Scientist: The target is a DUF3786 domain-containing protein from Bacillota.

Target sequence: MLNDTTNNYLKACETWRQKILGMHIPELLDKLPELQCEEDYLTVKLFAKKFGMDLKTGVIVNLDDFSPAEIISQLNIYTFLWFSTPQARCTDLWVPFRELSGASPFAMAFEKNVLEPLAMTFSGQTEALSQAYETLGGTRLSHSDAGGLVKSFDSIPLKFLFWDGDDEFPAQANILYDRNATDFIHVESTVSLAMEGIERLAAVAGVAIKGPLFKM

Starting minibinder: MLFISPEFTEEEAEAKGREALENGTVEYDKDDHGEIVVAYLDGDVFVFARDEDGDLTLRLAQRID

This is the structural model for those sequences.
Amino acid sequence: MLNDTTNNYLKACETWRQKILGMHIPELLDKLPELQCEEDYLTVKLFAKKFGMDLKTGVIVNLDDFSPAEIISQLNIYTFLWFSTPQARCTDLWVPFRELSGASPFAMAFEKNVLEPLAMTFSGQTEALSQAYETLGGTRLSHSDAGGLVKSFDSIPLKFLFWDGDDEFPAQANILYDRNATDFIHVESTVSLAMEGIERLAAVAGVAIKGPLFKM
Amino acid sequence: MLFISPEFTEEEAEAKGREALENGTVEYDKDDHGEIVVAYLDGDVFVFARDEDGDLTLRLAQRID
């Protein structure tokens, strides 16, 4: 038991790894057409980055260098595979986080620990944010000051909305989901998808994250 | 999945969450994945979900005030 830890996130990833090994790969491929089976891996894109889950071990790696995926990416991928339903379909009806099924207990935290950091991070940085959407393969939206449509998983697109501040009012942000997003993933993971999206946008924009964004 | 606001360490969140379940205002709810318990104490909110073993597992610790 070398280096045994009490880290909640590492334990969660190991539990998920064991559960995912019990899943039937053809069933996953049927319900999530965006997945591919490539040699030793089940592959998926997440915010334009390609990941592979080893079919024998269930370990998730970055496919560009085979390094272990970050904890947040592992949790998002495992829960996407596990909680997606065969009947999941996007509706193209966009709702704020609080309107997702099961979101209510997390809604205040989403505002304080996801949306406020998004706004604080990109305050005064509208062109950098807009360019970051495109760098992640998304498209700019014509409304808000710097809006973007970005896919987390192909099945779970996100609309980022951003209104820059002025002398009287701070910047504000929102993130909209397809109304059926929780048919593809657990509502808790819609929070961590937003967190990963903000981290990826900030990284490609070259902007340091500000405010109390949740971390894993 | 556990979300902890920056005012807490994991140990503090767990200890205060358990205190809130015992001594706070507690609301019970149910979502597609089972029982959800929300506990409020001293300007903090804690969300628990019942896991596969029947135990309440902390999912959120946030300072409201």

Colleague: Every structure and binding outcome here is predicted, not measured.

Scientist: What do G34Y and Q62A do to the binder?

Colleague: The predicted effect is positive, and this design becomes the parent sequence. In a loop where glycine made no lasting contact, Tyr34 hydrogen-bonds to target His186. On strand 4, Ala62 keeps target Ala109 but gives up glutamine's contacts with Met108. Other contacts shift too, so neither mutation can take sole credit.

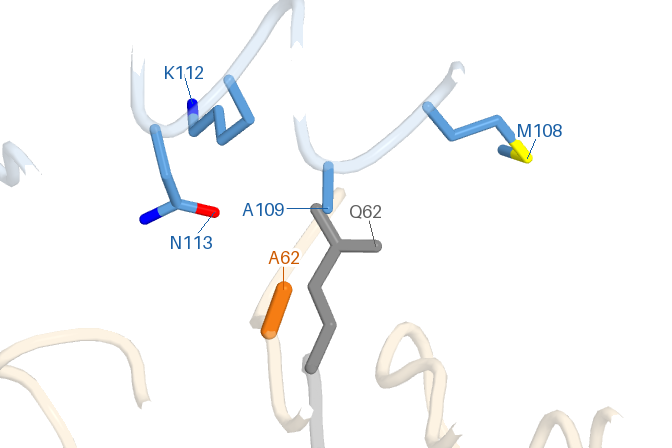
Q62A near Met108 and Ala109, with the old side chain gray, the new one orange and target residues blue. These views use one predicted model apiece and draw its polar contacts as dashes; the description keeps to bonds found in a majority of the models.

Scientist: What about Y40I with L60F?

Colleague: That ranks far lower, so both are dropped. On strand 2, Ile40 only grazes target Met108, where tyrosine rested. On strand 4, Phe60 keeps leucine's target partners, Phe106, Ala109 and Phe214, and adds Val191. Lost packing or crowding could be responsible.

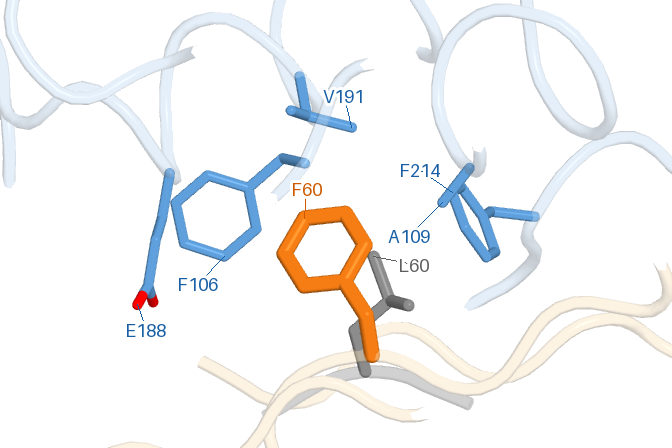
L60F among target Phe106, Ala109, Val191 and Phe214.

Scientist: And M1K, at the binder's tip?

Colleague: It is predicted to bind far more weakly. Met1 nestles against target Leu75, Ser189, Ser192 and Met216, with its backbone hydrogen-bonded to Glu188. The lysine design cannot be placed reliably, perhaps because this partly greasy site tolerates a charge poorly.

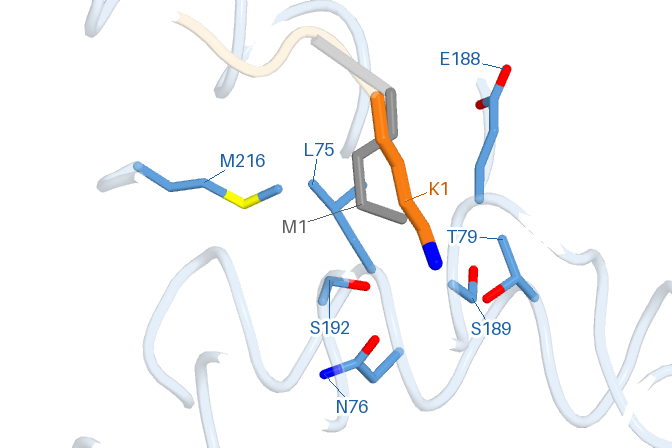
M1K laid onto the parent's pose, near target Leu75, Ser192 and Met216.

Scientist: How does I64Y fare?

Colleague: It ranks lower, so isoleucine stays. Either side chain at this loop position lies against target Met108, leaving the drop unexplained by contacts.

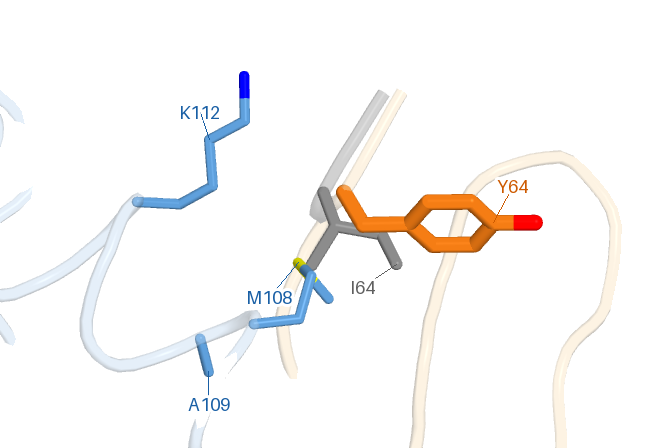
I64Y beside target Met108, Ala109 and Lys112.

Scientist: What happens with L60I?

Colleague: The predicted effect is negative. Ile60 still meets target Phe106 and Ala109 but loses Phe214. Isoleucine branches closer to the backbone, so leucine's shape probably reaches that ring better.

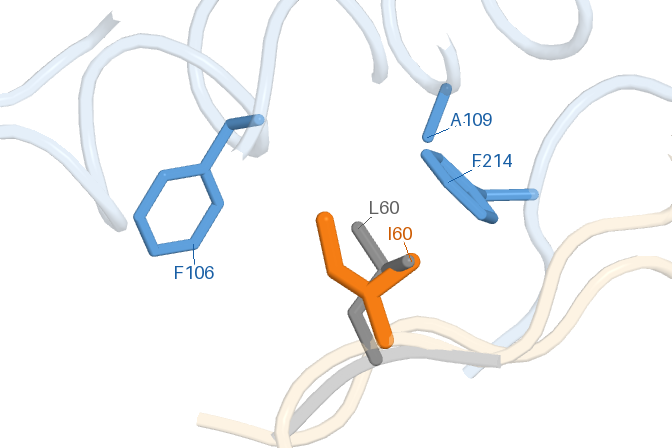
L60I facing target Phe106, Ala109 and Phe214.

Scientist: And E10L, in the binder's first helix?

Colleague: It is predicted to bind more tightly and joins the parent sequence. Glutamate hydrogen-bonds to target Thr5 and Asn8, whereas leucine rests against Asp4 and Thr5. Removing a negative charge near Asp4 may outweigh the lost bonds.

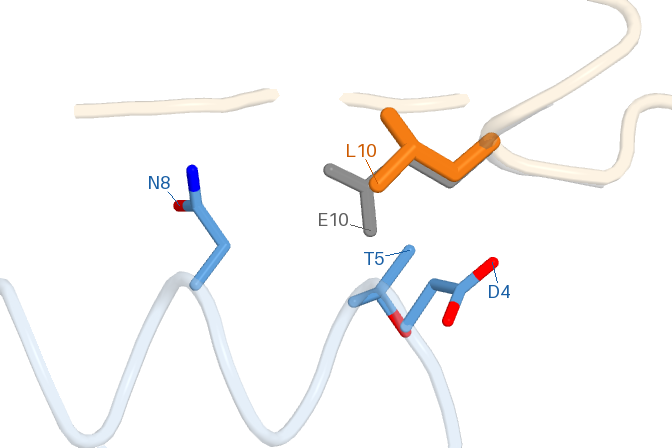
E10L beside target Asp4, Thr5 and Asn8.

Scientist: What comes of pairing M1Y with P6Y?

Colleague: The design ranks far below the parent sequence and has no dependable pose. It replaces both the well-seated Met1 and a loop proline that lies against target Pro212 and Leu213. Extra bulk or a looser loop might be at fault.

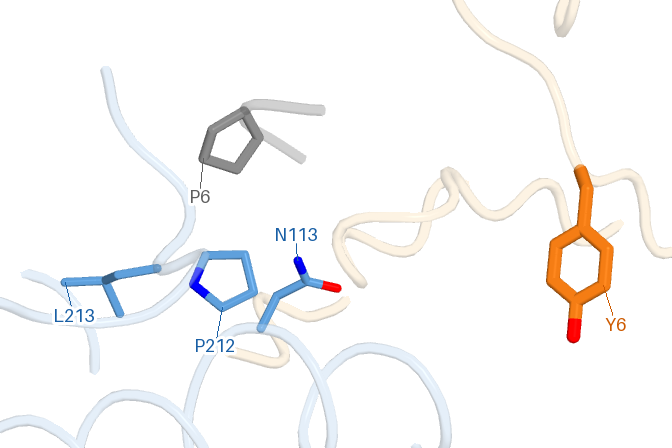
P6Y laid onto the parent's pose, near target Pro212 and Leu213.

Scientist: How about L2M?

Colleague: The ranking is essentially unchanged, and leucine stays. Both loop residues touch target Asn8 and Tyr9 and hydrogen-bond to Tyr9 through their backbone, so either nonpolar side chain seems adequate.

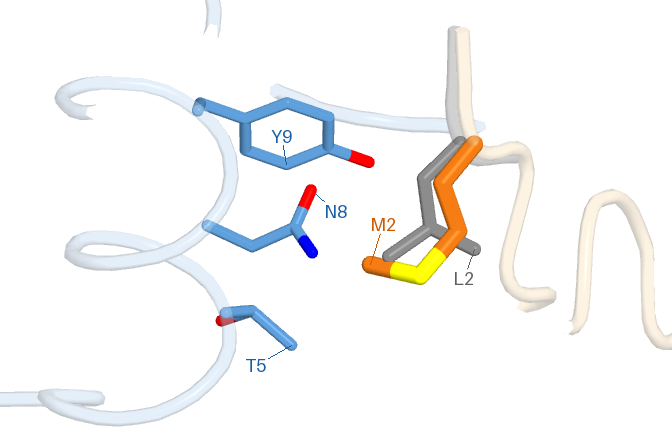
L2M beside target Asn8 and Tyr9.

Scientist: And R63M, on strand 4?

Colleague: The predicted effect is neutral, so arginine remains. Both side chains merely brush target Lys112, which probably explains why the charge matters little.

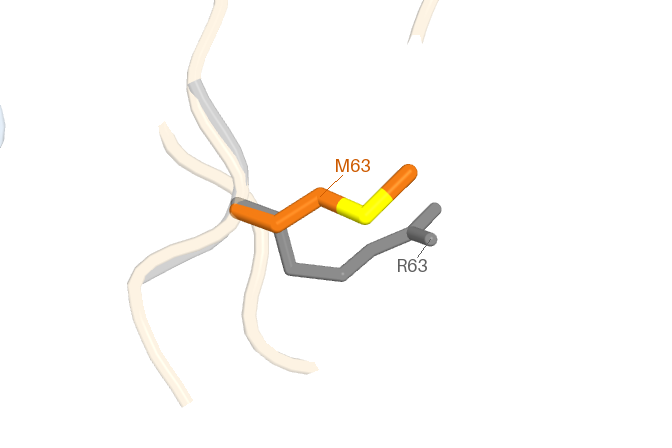
R63M, with no target residue close enough to draw.

Scientist: What does I4K do?

Colleague: Its predicted effect is strongly negative. Ile4 hardly reaches target Phe214, while Lys4 forms a backbone-to-backbone hydrogen bond with target Lys215. However, binder Met1 loses target Glu188 and Ser189, and binder Pro6 loses target Leu213. The new bond may come at the cost of unseating the opening loop.

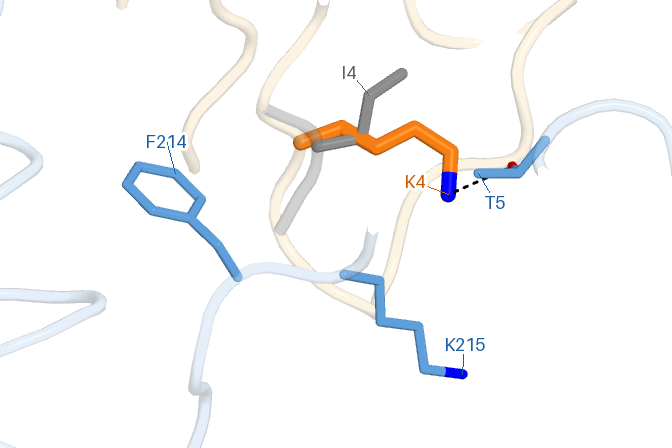
I4K near target Thr5, Phe214 and Lys215.

Scientist: And L2K together with L60E?

Colleague: That design is predicted to bind much more weakly, and it docks differently. Lys2 forms a salt bridge with target Asp145, while Glu60 hydrogen-bonds to target His143, Trp163 and the Ser144 backbone. Both leucines' contacts vanish, suggesting that these charges suit the original site poorly.

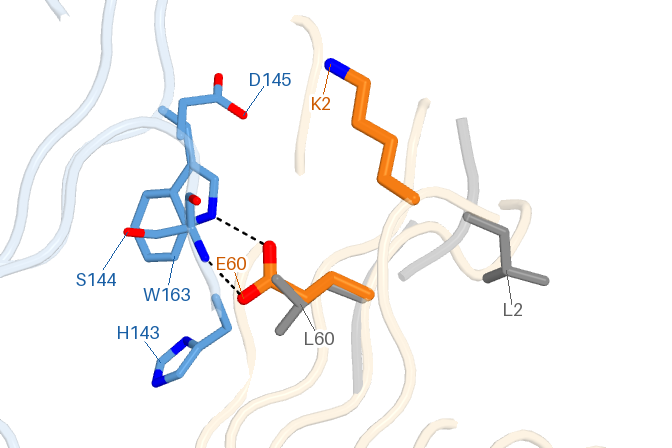
L60E and L2K near target His143, Asp145 and Trp163, with the old binder laid onto the new pose.

Scientist: What about V38W and V47I, on strands 2 and 3?

Colleague: Together they rank lower. Like the valines, both touch target Pro105, and Ile47 also meets target Phe106. The unchanged partners offer no explanation, though the added bulk may fit less well.

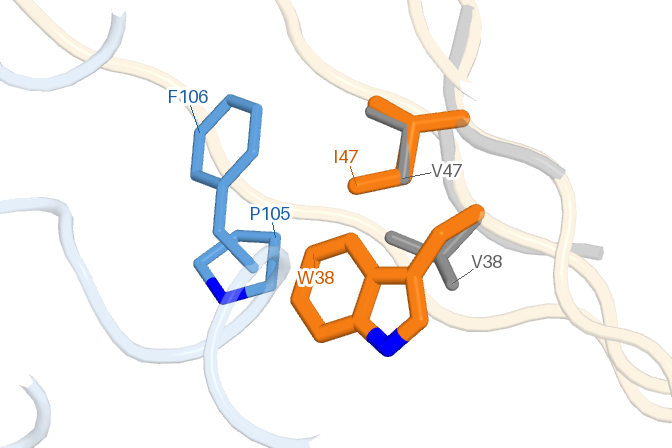
V47I and V38W beside target Pro105 and Phe106.

Scientist: How does Y34T compare?

Colleague: It ranks about level, and tyrosine is kept. Threonine gives up the ring's packing against target His186, so that contact appears dispensable in this design.

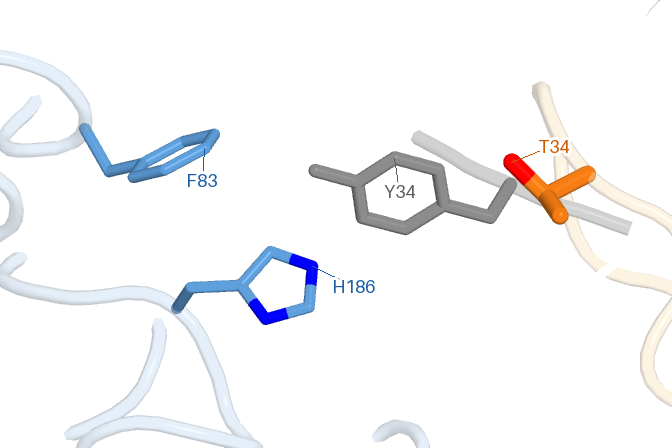
Y34T near target Phe83 and His186.

Scientist: And L60E by itself?

Colleague: It ranks far lower, with no trustworthy placement on the target. A carboxylate would shed water to face target Phe106, Ala109 and Phe214, none of which offers a countercharge. That likely penalty does not arise with leucine.

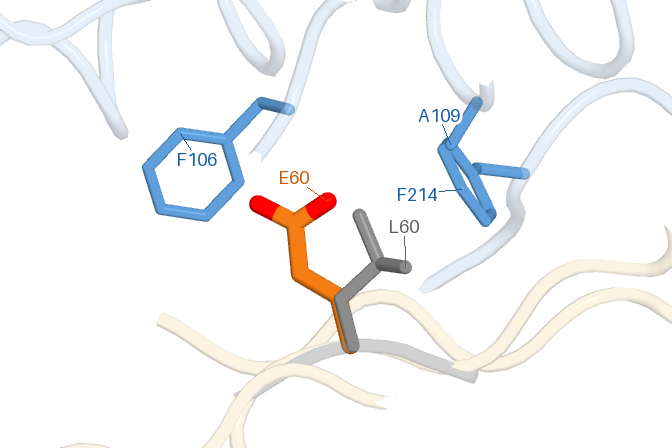
L60E laid onto the parent's pose, facing target Phe106, Ala109 and Phe214.

Scientist: What about M1Y alone?

Colleague: It is predicted to bind far more weakly. Tyr1 lies against target Tyr9, abandoning methionine's site by target Leu75 and Met216 and the bond to Glu188. Taken with M1K, this suggests the site prefers a flexible, nonpolar side chain.

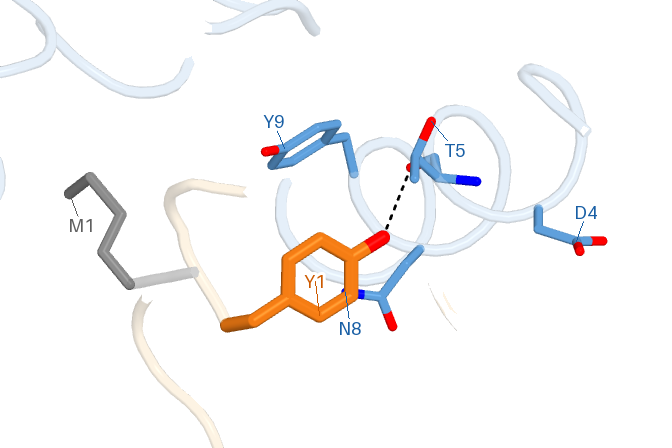
M1Y near target Asn8 and Tyr9, with the old binder laid onto the new pose.

Scientist: What does I36Y do on strand 2?

Colleague: It ranks higher and enters the parent sequence. Isoleucine touches only target Pro105; tyrosine keeps that contact, reaches Phe106 and hydrogen-bonds to His186. A ring with a polar tip seems well matched to this mixed surface. Nearby, binder Asp31 and Tyr34 gain packing against target His186 and Phe83, respectively.

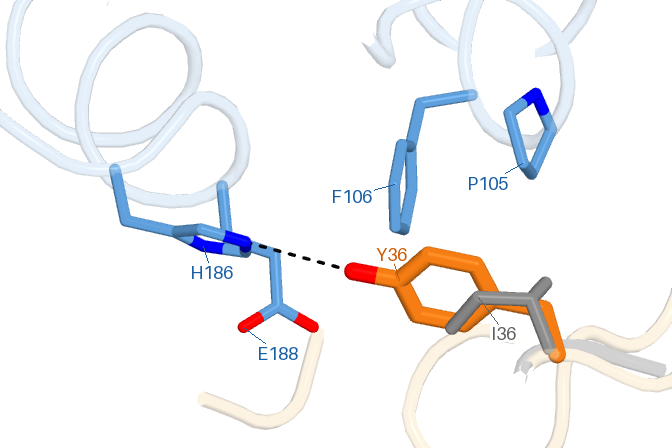
I36Y among target Pro105, Phe106, His186 and Glu188.

Scientist: And S5D with Y40T?

Colleague: Predicted binding hardly changes, so neither is adopted. In the opening loop, Asp5 preserves serine's hydrogen bond to target Asn113. Thr40 makes no stable contact, but Tyr40 only skims target Met108 in this parent sequence. Binder Met1 also loses its backbone bond to target Glu188, apparently at little cost.

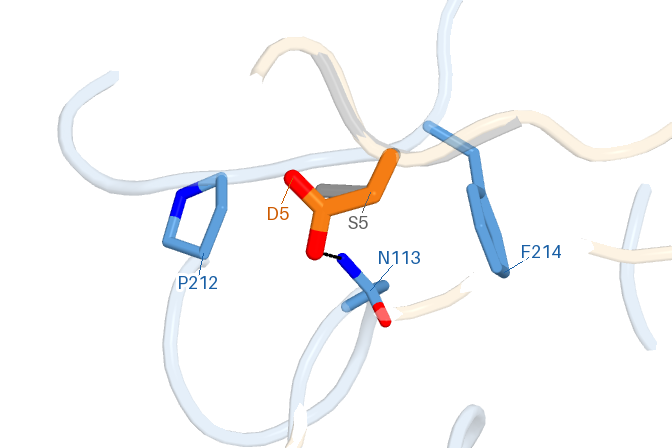
S5D near target Asn113, Pro212 and Phe214.

Scientist: How does V47Y fare?

Colleague: The predicted effect is sharply negative. Tyr47 keeps valine's packing against target Pro105 and Phe106 and adds hydrogen bonds to their backbone. But binder Tyr36 loses target Pro105 and His186, bonding to Glu188 instead, and binder Asp31 loses His186 too. The larger ring probably displaces its neighbor.

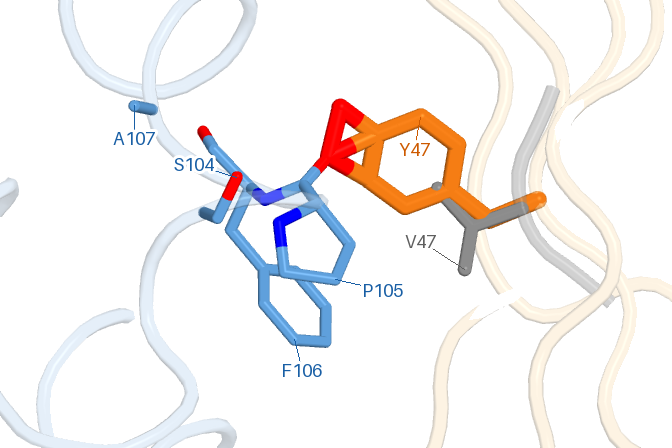
V47Y beside target Pro105 and Phe106.

Scientist: Which design is best overall?

Colleague: The one carrying E10L, G34Y, I36Y and Q62A, which ranks far higher than the start and has a confidently predicted interface.

Its sequence: MLFISPEFTLEEAEAKGREALENGTVEYDKDDHYEYVVAYLDGDVFVFARDEDGDLTLRLAARID

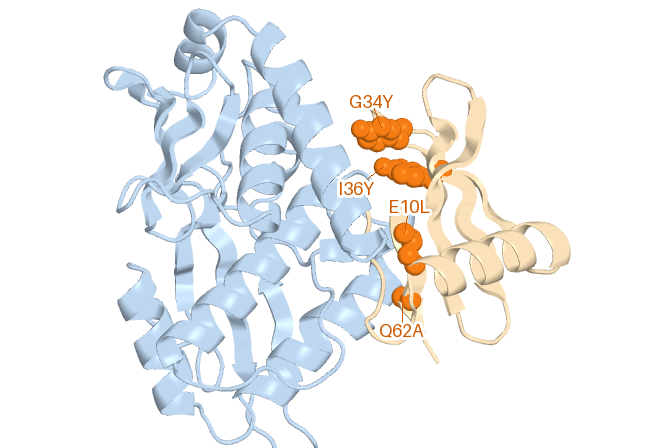
The final complex, with the target pale blue, the binder pale orange and side chains that differ from the start as orange spheres.

Scientist: So what does this target want from a binder?

Colleague: The predictions favor a nonpolar opening loop, with Met1 against target Leu75 and Met216, leucine or methionine at position 2 by target Tyr9, and Pro6 against target Pro212 and Leu213. Binder Phe3 sits among target Val191, Met195 and Phe214, though no mutation tests it.

On the binder's strands, they favor Leu60 reaching target Phe214, compact valines at 38 and 47 over target Pro105, and Tyr36 linking that patch to target His186. At binder position 10, near target Asp4, leucine is preferred to glutamate, and at 64, isoleucine to tyrosine. Positions 5, 34 and 63 appear more forgiving.

They disfavor lysine at binder positions 1 and 4, glutamate or isoleucine at 60, and tyrosine at 1 or 47. An extra hydrogen bond is not expected to help if it disturbs the contacts around it.